The surface this binder covers on the DUF2007 domain-containing protein from Methanocella has two parts. One is a helix near the end of the chain, running from a cluster of glutamates into small and oily side chains. The other is a stretch of strand, with neighboring helices and a loop, where positive and negative charges mix. Our 63-residue minibinder lays its first helix mainly along the former and its second across the latter.

The target sequence: MEVVYFYEEKDKKSVDKLLEEEFFKRLGPSAREAALMGTARKSGYYLYVKAEDPEKMKEALRRIEESKLPLAKLSGDEERQVLDYVHKEEEEAASGMGAIFG

The starting binder: GKSIEETIEIIKQIILELFRLIVQVRHALKLNGGRIDKIVRREIKSQAKTSYYKIENLIERLD

Folding the sequences together gives this model.
Amino acid sequence: MEVVYFYEEKDKKSVDKLLEEEFFKRLGPSAREAALMGTARKSGYYLYVKAEDPEKMKEALRRIEESKLPLAKLSGDEERQVLDYVHKEEEEAASGMGAIFG
Amino acid sequence: GKSIEETIEIIKQIILELFRLIVQVRHALKLNGGRIDKIVRREIKSQAKTSYYKIENLIERLD
Repeated sequence: MEVVYFYEEKDKKSVDKLLEEEFFKRLGPSAREAALMGTARKSGYYLYVKAEDPEKMKEALRRIEESKLPLAKLSGDEERQVLDYVHKEEEEAASGMGAIFG
Repeated sequence: GKSIEETIEIIKQIILELFRLIVQVRHALKLNGGRIDKIVRREIKSQAKTSYYKIENLIERLD
């Protein structure tokens, strides 16, 4: 399961503090500069959350909601753009590893 | 204890994480016109920290 949030520069410190909690450090979500992701956004951050375990995803969503931080859950074209970008990165990393070991 | 096969798989996942970081850095530079400025340095530091935590989690699985 994968979800993508967007949040603004002004909330970066608060979101970083949330991501320092042990649950999130173990889950490993990725906070990405939106200006460096190839979407239309010129500022702000995407938070990419991936969990194979549905219960871990449910807990992540609960903690994010309880934080009251202004994280906007994405859908539609912008979500797809971010997911496509992240999946392309994963494919490139796997291909590079394969070229060295294989 | 972990088997030899499980240990090697964990090490492979650590190496994959480093490849992911390299790809992220390369893409960030490309989208920023090849410039290593404040936004790219901030992104590199952030992604390196994320990779560090993921690698730490992988190392703990050897227990």

All structures and outcomes here are computed rather than measured, so real binding may differ.

In this binder, changing Val40 to Ala and Lys54 to Glu is predicted to reduce binding. Position 40 only grazes the target's Leu36 either way. Lys54 rests against the target's Gly28, whereas glutamate finds no steady partner, and the binder's Glu60 loses its salt bridge to target Arg26. The starting design stays.

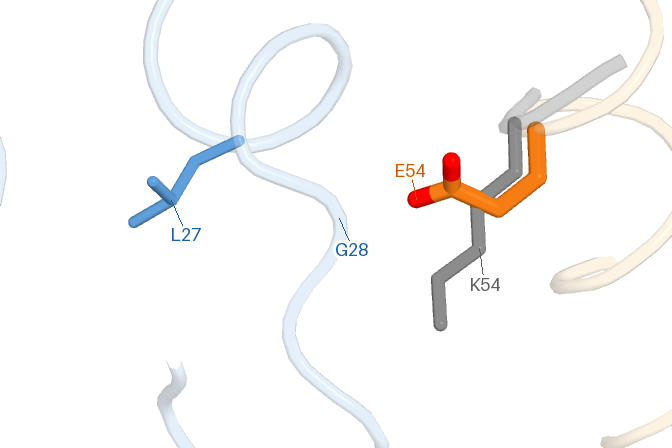
Lys54 to Glu near target Leu27 and Gly28, with the old side chain gray, the new one orange and target residues blue. Throughout, dashed lines are the polar contacts of just the one model drawn; the text follows the consensus of the predictions, so the two can differ.

The expected effect of Glu43 to Arg with Asn57 to Trp, judged against the best design so far, is weaker binding. Glu43 forms a salt bridge with the target's Arg32, and arginine turns that into a meeting of like charges. Tryptophan still touches target Arg26 but gives up asparagine's hydrogen bonds to the target backbone at Lys25 and Arg26.

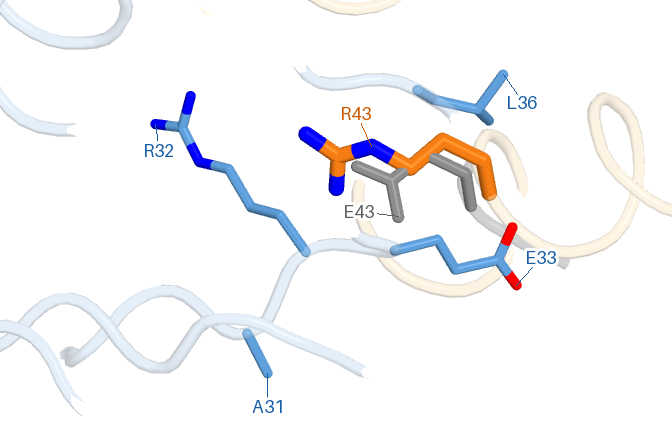
Glu43 to Arg beside target Arg32, Glu33 and Leu36.

Carrying Glu43 to Tyr and Gln47 to Tyr, the binder is impaired in predicted binding. Tyr43 lies against the target's Arg32, Glu33 and Leu36 without the old salt bridge. Tyr47 makes little contact, where glutamine hydrogen-bonds to the target's Ser30 and Ala31 backbone.

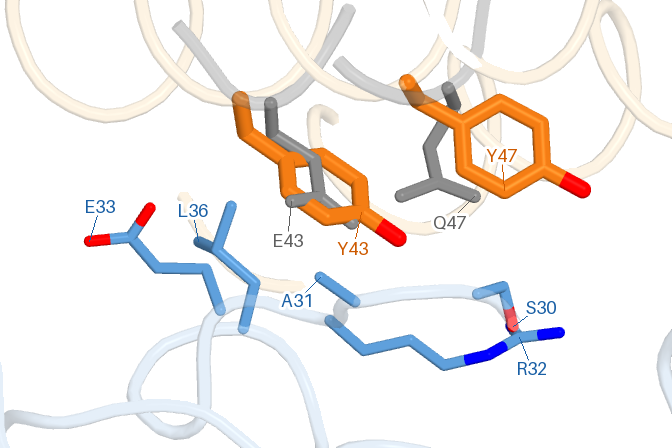
Glu43 to Tyr and Gln47 to Tyr along target Ser30 through Glu33.

On its own, Asn57 to Tyr does not appreciably alter modelled binding, and it is not kept. The ring leans on target Arg26 but loses the backbone hydrogen bonds, which suggests that those bonds are dispensable or that packing makes up for them.

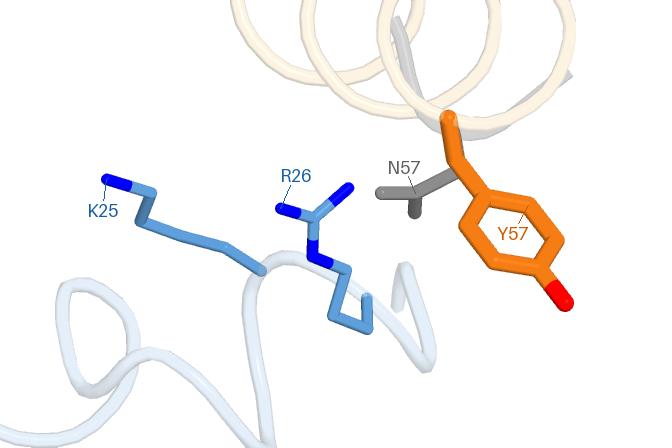
Asn57 to Tyr beside target Lys25 and Arg26.

The computed effect of Phe19 to Ile with Gln47 to Leu is an improvement in binding, and this mutant becomes the best design so far. Isoleucine keeps contact with the target's Ala93 and Met97 while letting go of Gly96 and Ile100. Leucine trades glutamine's hydrogen bonds for packing against target Arg32, whose hydrocarbon stem may suit an oily neighbor. Either mutation could be responsible.

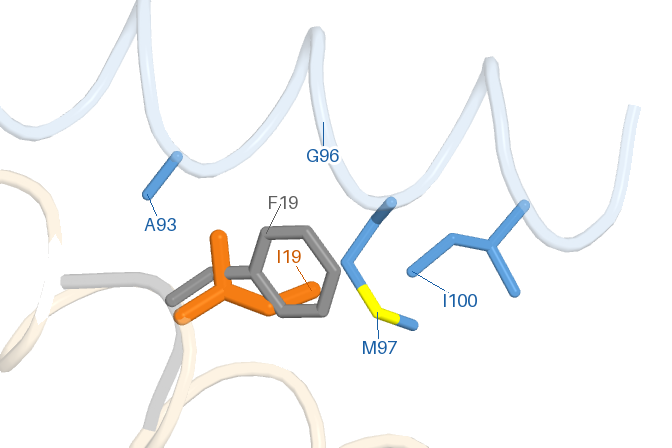
Phe19 to Ile facing target Ala93, Gly96, Met97 and Ile100.

With Arg20 to Tyr and Gln24 to Trp, the binder is expected to bind far worse than the best design so far. Both rings find contacts, including a hydrogen bond from Trp24 to target Glu89, but Arg20's salt bridge to target Glu90 disappears. Bulky aromatics may be a poor cover for this acidic patch.

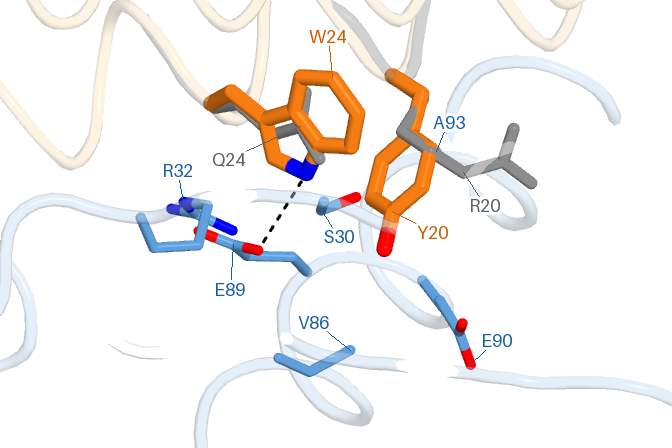
Arg20 to Tyr and Gln24 to Trp near target Arg32, Glu89, Glu90 and Ala93.

Changing Leu31 to Ala boosts predicted binding and is carried forward. Leucine touches the target's Leu36, Met37 and Tyr85, while alanine reaches only Leu36. However, the binder's Gln24 now packs against target Glu89, and its His27 against target Lys88 and Glu92, so the smaller side chain may let the helix settle better.

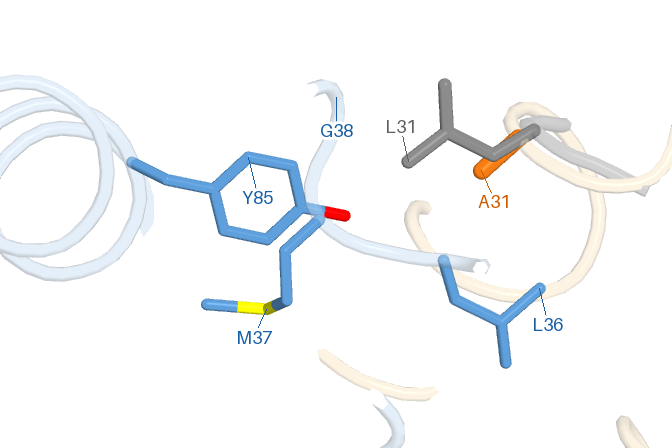
Leu31 to Ala beside target Leu36, Met37 and Tyr85.

The modelled effect of Lys12 to Gly with Glu43 to Lys is a large reduction in binding. The mutant cannot be placed reliably on the target, so its contacts are unknown. Plausibly, glycine loosens the helix and forfeits packing on target Met97 and Phe101, while Lys43 repels target Arg32.

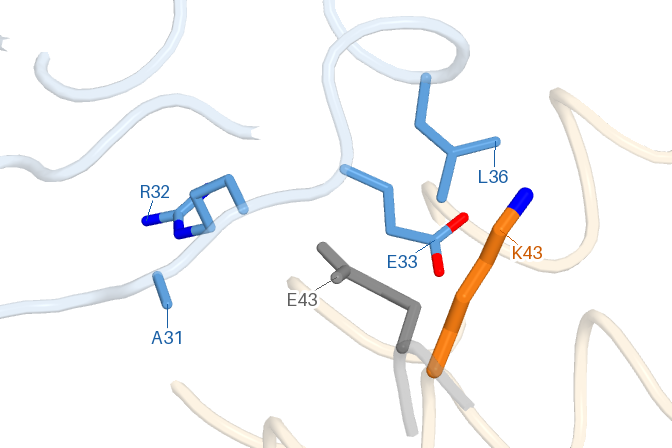
Glu43 to Lys with target Arg32, Glu33 and Leu36.

Carrying Val23 to His and Tyr53 to Trp, the binder is severely impaired in computed binding. Valine nestles among the target's Glu89, Glu92 and Ala93, and the larger histidine loses touch with Glu89. Tryptophan stays against target Lys25 but lacks the hydroxyl that tyrosine offers to target Glu20.

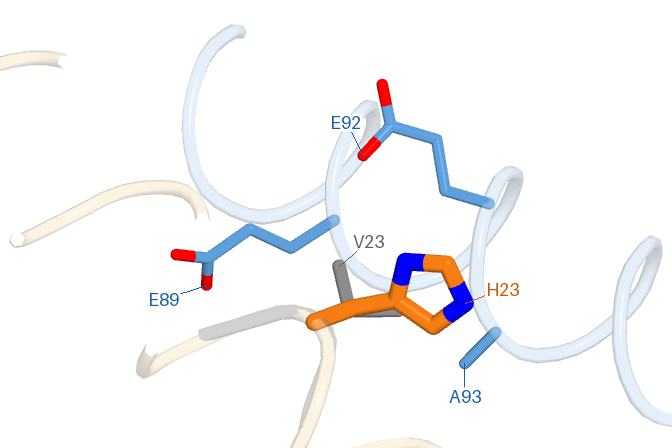
Val23 to His among target Glu89, Glu92 and Ala93.

In this binder, Glu43 to Ala is predicted to boost binding, and it joins the best design so far. Alanine surrenders the salt bridge to target Arg32 and a hydrogen bond to the backbone of target Glu33, making hardly any contact. It also removes a negative charge from beside Glu33. With both charges nearby on the target, something small and neutral may fit best.

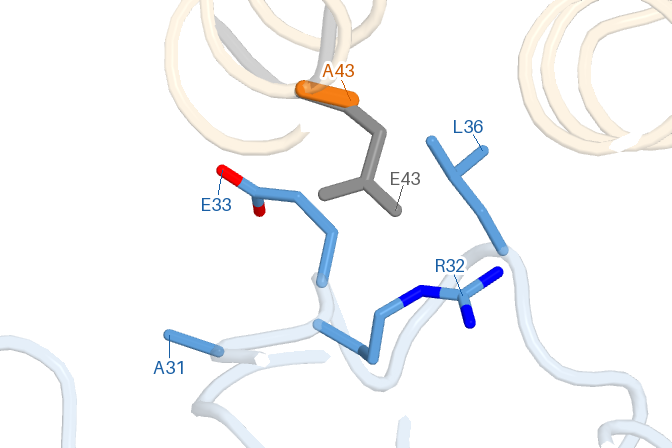
Glu43 to Ala beside target Arg32, Glu33 and Leu36.

The expected effect of Leu16 to Tyr with His27 to Met is better binding, and both mutations are kept. Tyr16 covers the same target residues as leucine, Ala93 and Met97. Met27 drops histidine's hydrogen bond to target Glu92, lies along the target's Tyr85, Lys88 and Glu89, and hydrogen-bonds to that tyrosine through its own backbone. The gain cannot be assigned to either alone.

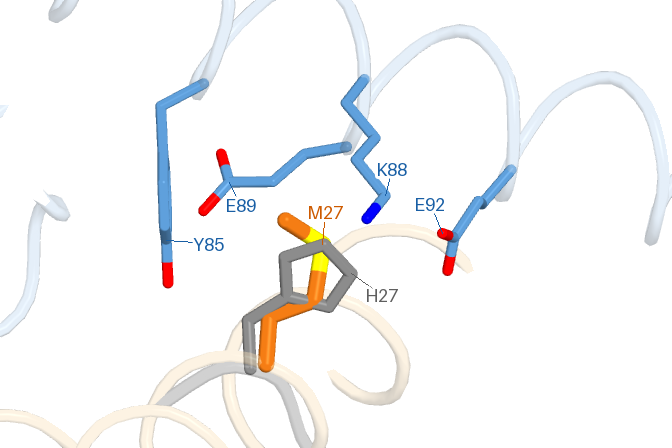
His27 to Met near target Tyr85, Lys88, Glu89 and Glu92.

With Arg42 to Lys and Leu47 to Lys, the binder falls far behind the best design so far in predicted binding. Arg42 bridges the target's Glu9 and Glu33 and hydrogen-bonds to its Tyr45. Lysine, with a narrower charged tip, loses the Glu33 bridge along with packing on target Lys12. Meanwhile, Lys47 puts a positive charge next to target Arg32.

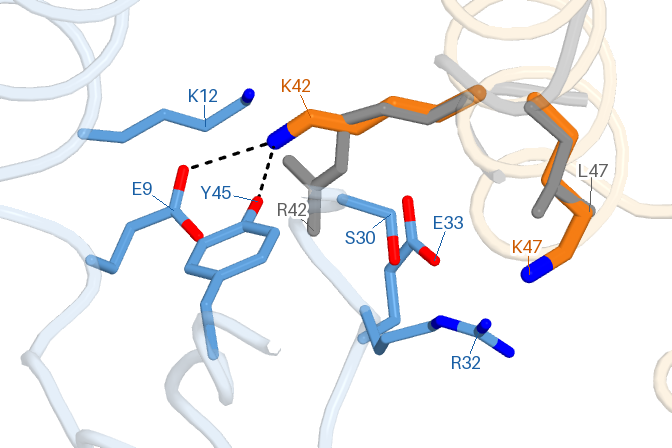
Arg42 to Lys and Leu47 to Lys near target Glu9, Arg32, Glu33 and Tyr45.

Changing the binder's Lys12 to Val leaves computed binding about the same, so lysine stays. By now it only brushes the target's Met97 and Phe101, and valine just brushes Met97, so little seems to be at stake.

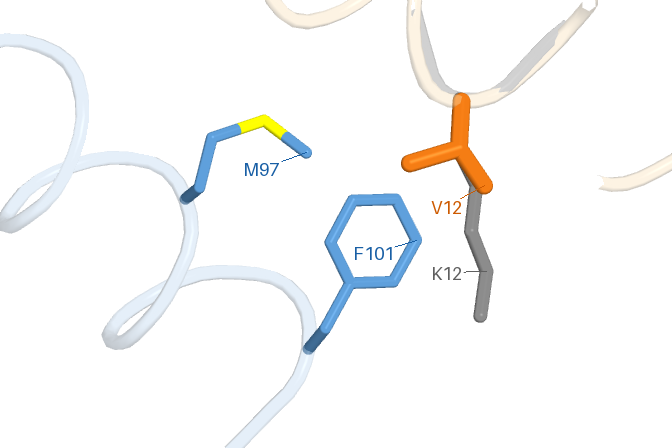
Lys12 to Val near target Met97 and Phe101.

The predicted effect of Val23 to Arg with Gln24 to Tyr is a steep drop in binding. Arg23 gains a salt bridge to target Glu92 but abandons valine's packing on target Glu89 and Ala93. Tyr24 meets target Tyr85 instead of hydrogen-bonding to Glu89. A compact fit may matter more here than an added charge pair.

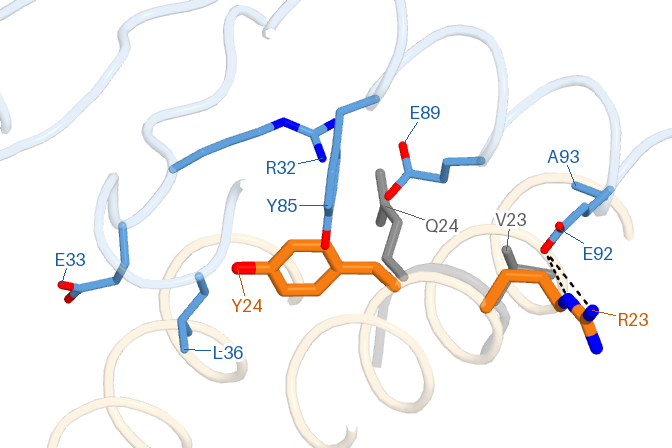
Val23 to Arg and Gln24 to Tyr near target Tyr85, Glu89, Glu92 and Ala93.

Carrying Met27 to Tyr and Asn57 to Glu, the binder is weaker in modelled binding. Tyr27 picks up a hydrogen bond to target Glu92 but loses the backbone bond to target Tyr85, and the binder's Ile19 loses contacts it has regained with target Gly96 and Ile100. Glu57 touches target Arg26, but its charged side chain cannot donate asparagine's hydrogen bonds.

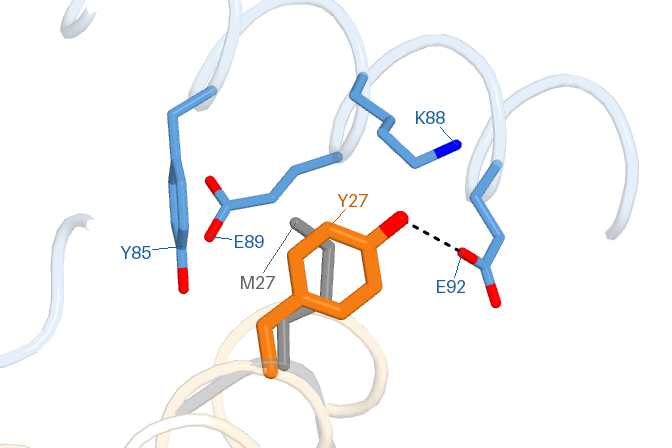
Met27 to Tyr near target Tyr85, Lys88, Glu89 and Glu92.

Together, Arg20 to Trp and Asn32 to Tyr sharply reduce expected binding. Tryptophan keeps arginine's contact with target Ala93 and adds target Val86 and Glu90, while position 32 stays on target Leu36. The binder's Gln24 loses its hydrogen bond to target Glu89, but the contacts do not clearly explain so large a fall.

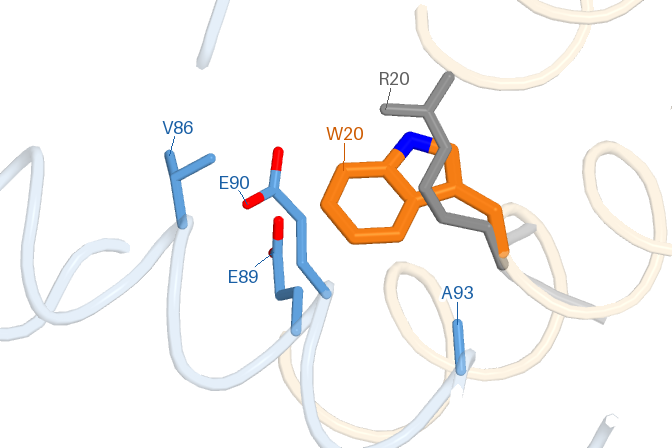
Arg20 to Trp beside target Val86, Glu89, Glu90 and Ala93.

The computed effect of Ile4 to Pro with Tyr16 to Phe is neutral, and neither mutation is kept. Position 4 has no lasting target contact in either form. Phenylalanine covers the target's Ala93 and Met97 as tyrosine does, suggesting that the hydroxyl adds little.

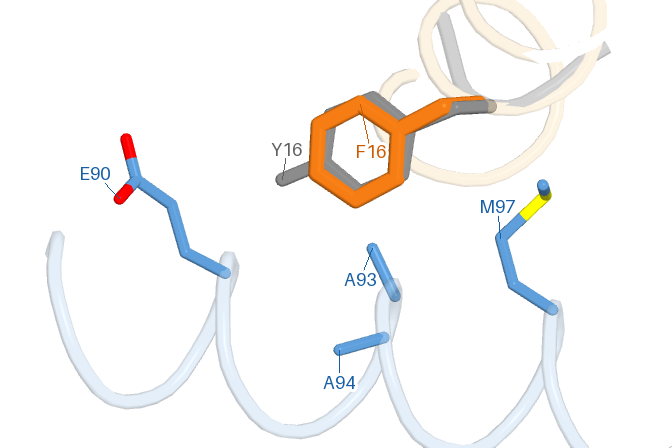
Tyr16 to Phe facing target Ala93 and Met97.

The best design overall carries Leu16 to Tyr, Phe19 to Ile, His27 to Met, Leu31 to Ala, Glu43 to Ala and Gln47 to Leu. It is predicted to bind far better than the starting binder, with a confidently modelled interface.

Its sequence: GKSIEETIEIIKQIIYELIRLIVQVRMALKANGGRIDKIVRRAIKSLAKTSYYKIENLIERLD

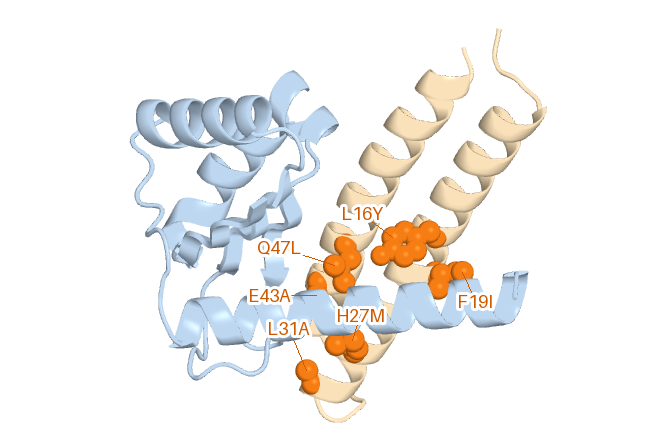
The final complex, with the target pale blue, the binder pale orange and side chains that differ from the start as orange spheres.

What does this target want? On the binder's first helix, the predictions favor a largely hydrophobic face: Ile15, an aromatic ring at 16 and Ile19 over the target's Ala93 to Phe101 stretch, then compact Val23 and flexible Met27 toward target Tyr85. Beside the target's Glu89 and Glu90, they favor keeping the binder's polar Arg20 and Gln24.

On the second helix, the favored design uses Arg42 to span target Glu9 and Glu33, and neutral Leu47 against target Arg32. Its Lys49 and Tyr53 engage target Glu20, and its Glu60 pairs with target Arg26, though positions 49 and 60 are untested. The clearest preferences, each isolated by a single mutation, are for alanine at binder positions 31 and 43, near target Leu36.

The predictions disfavor positive charge at binder positions 43 and 47, close to target Arg32, and bulky replacements at binder positions 20, 23 and 24. Those warnings all come from paired mutations, so the blame at any one position is uncertain.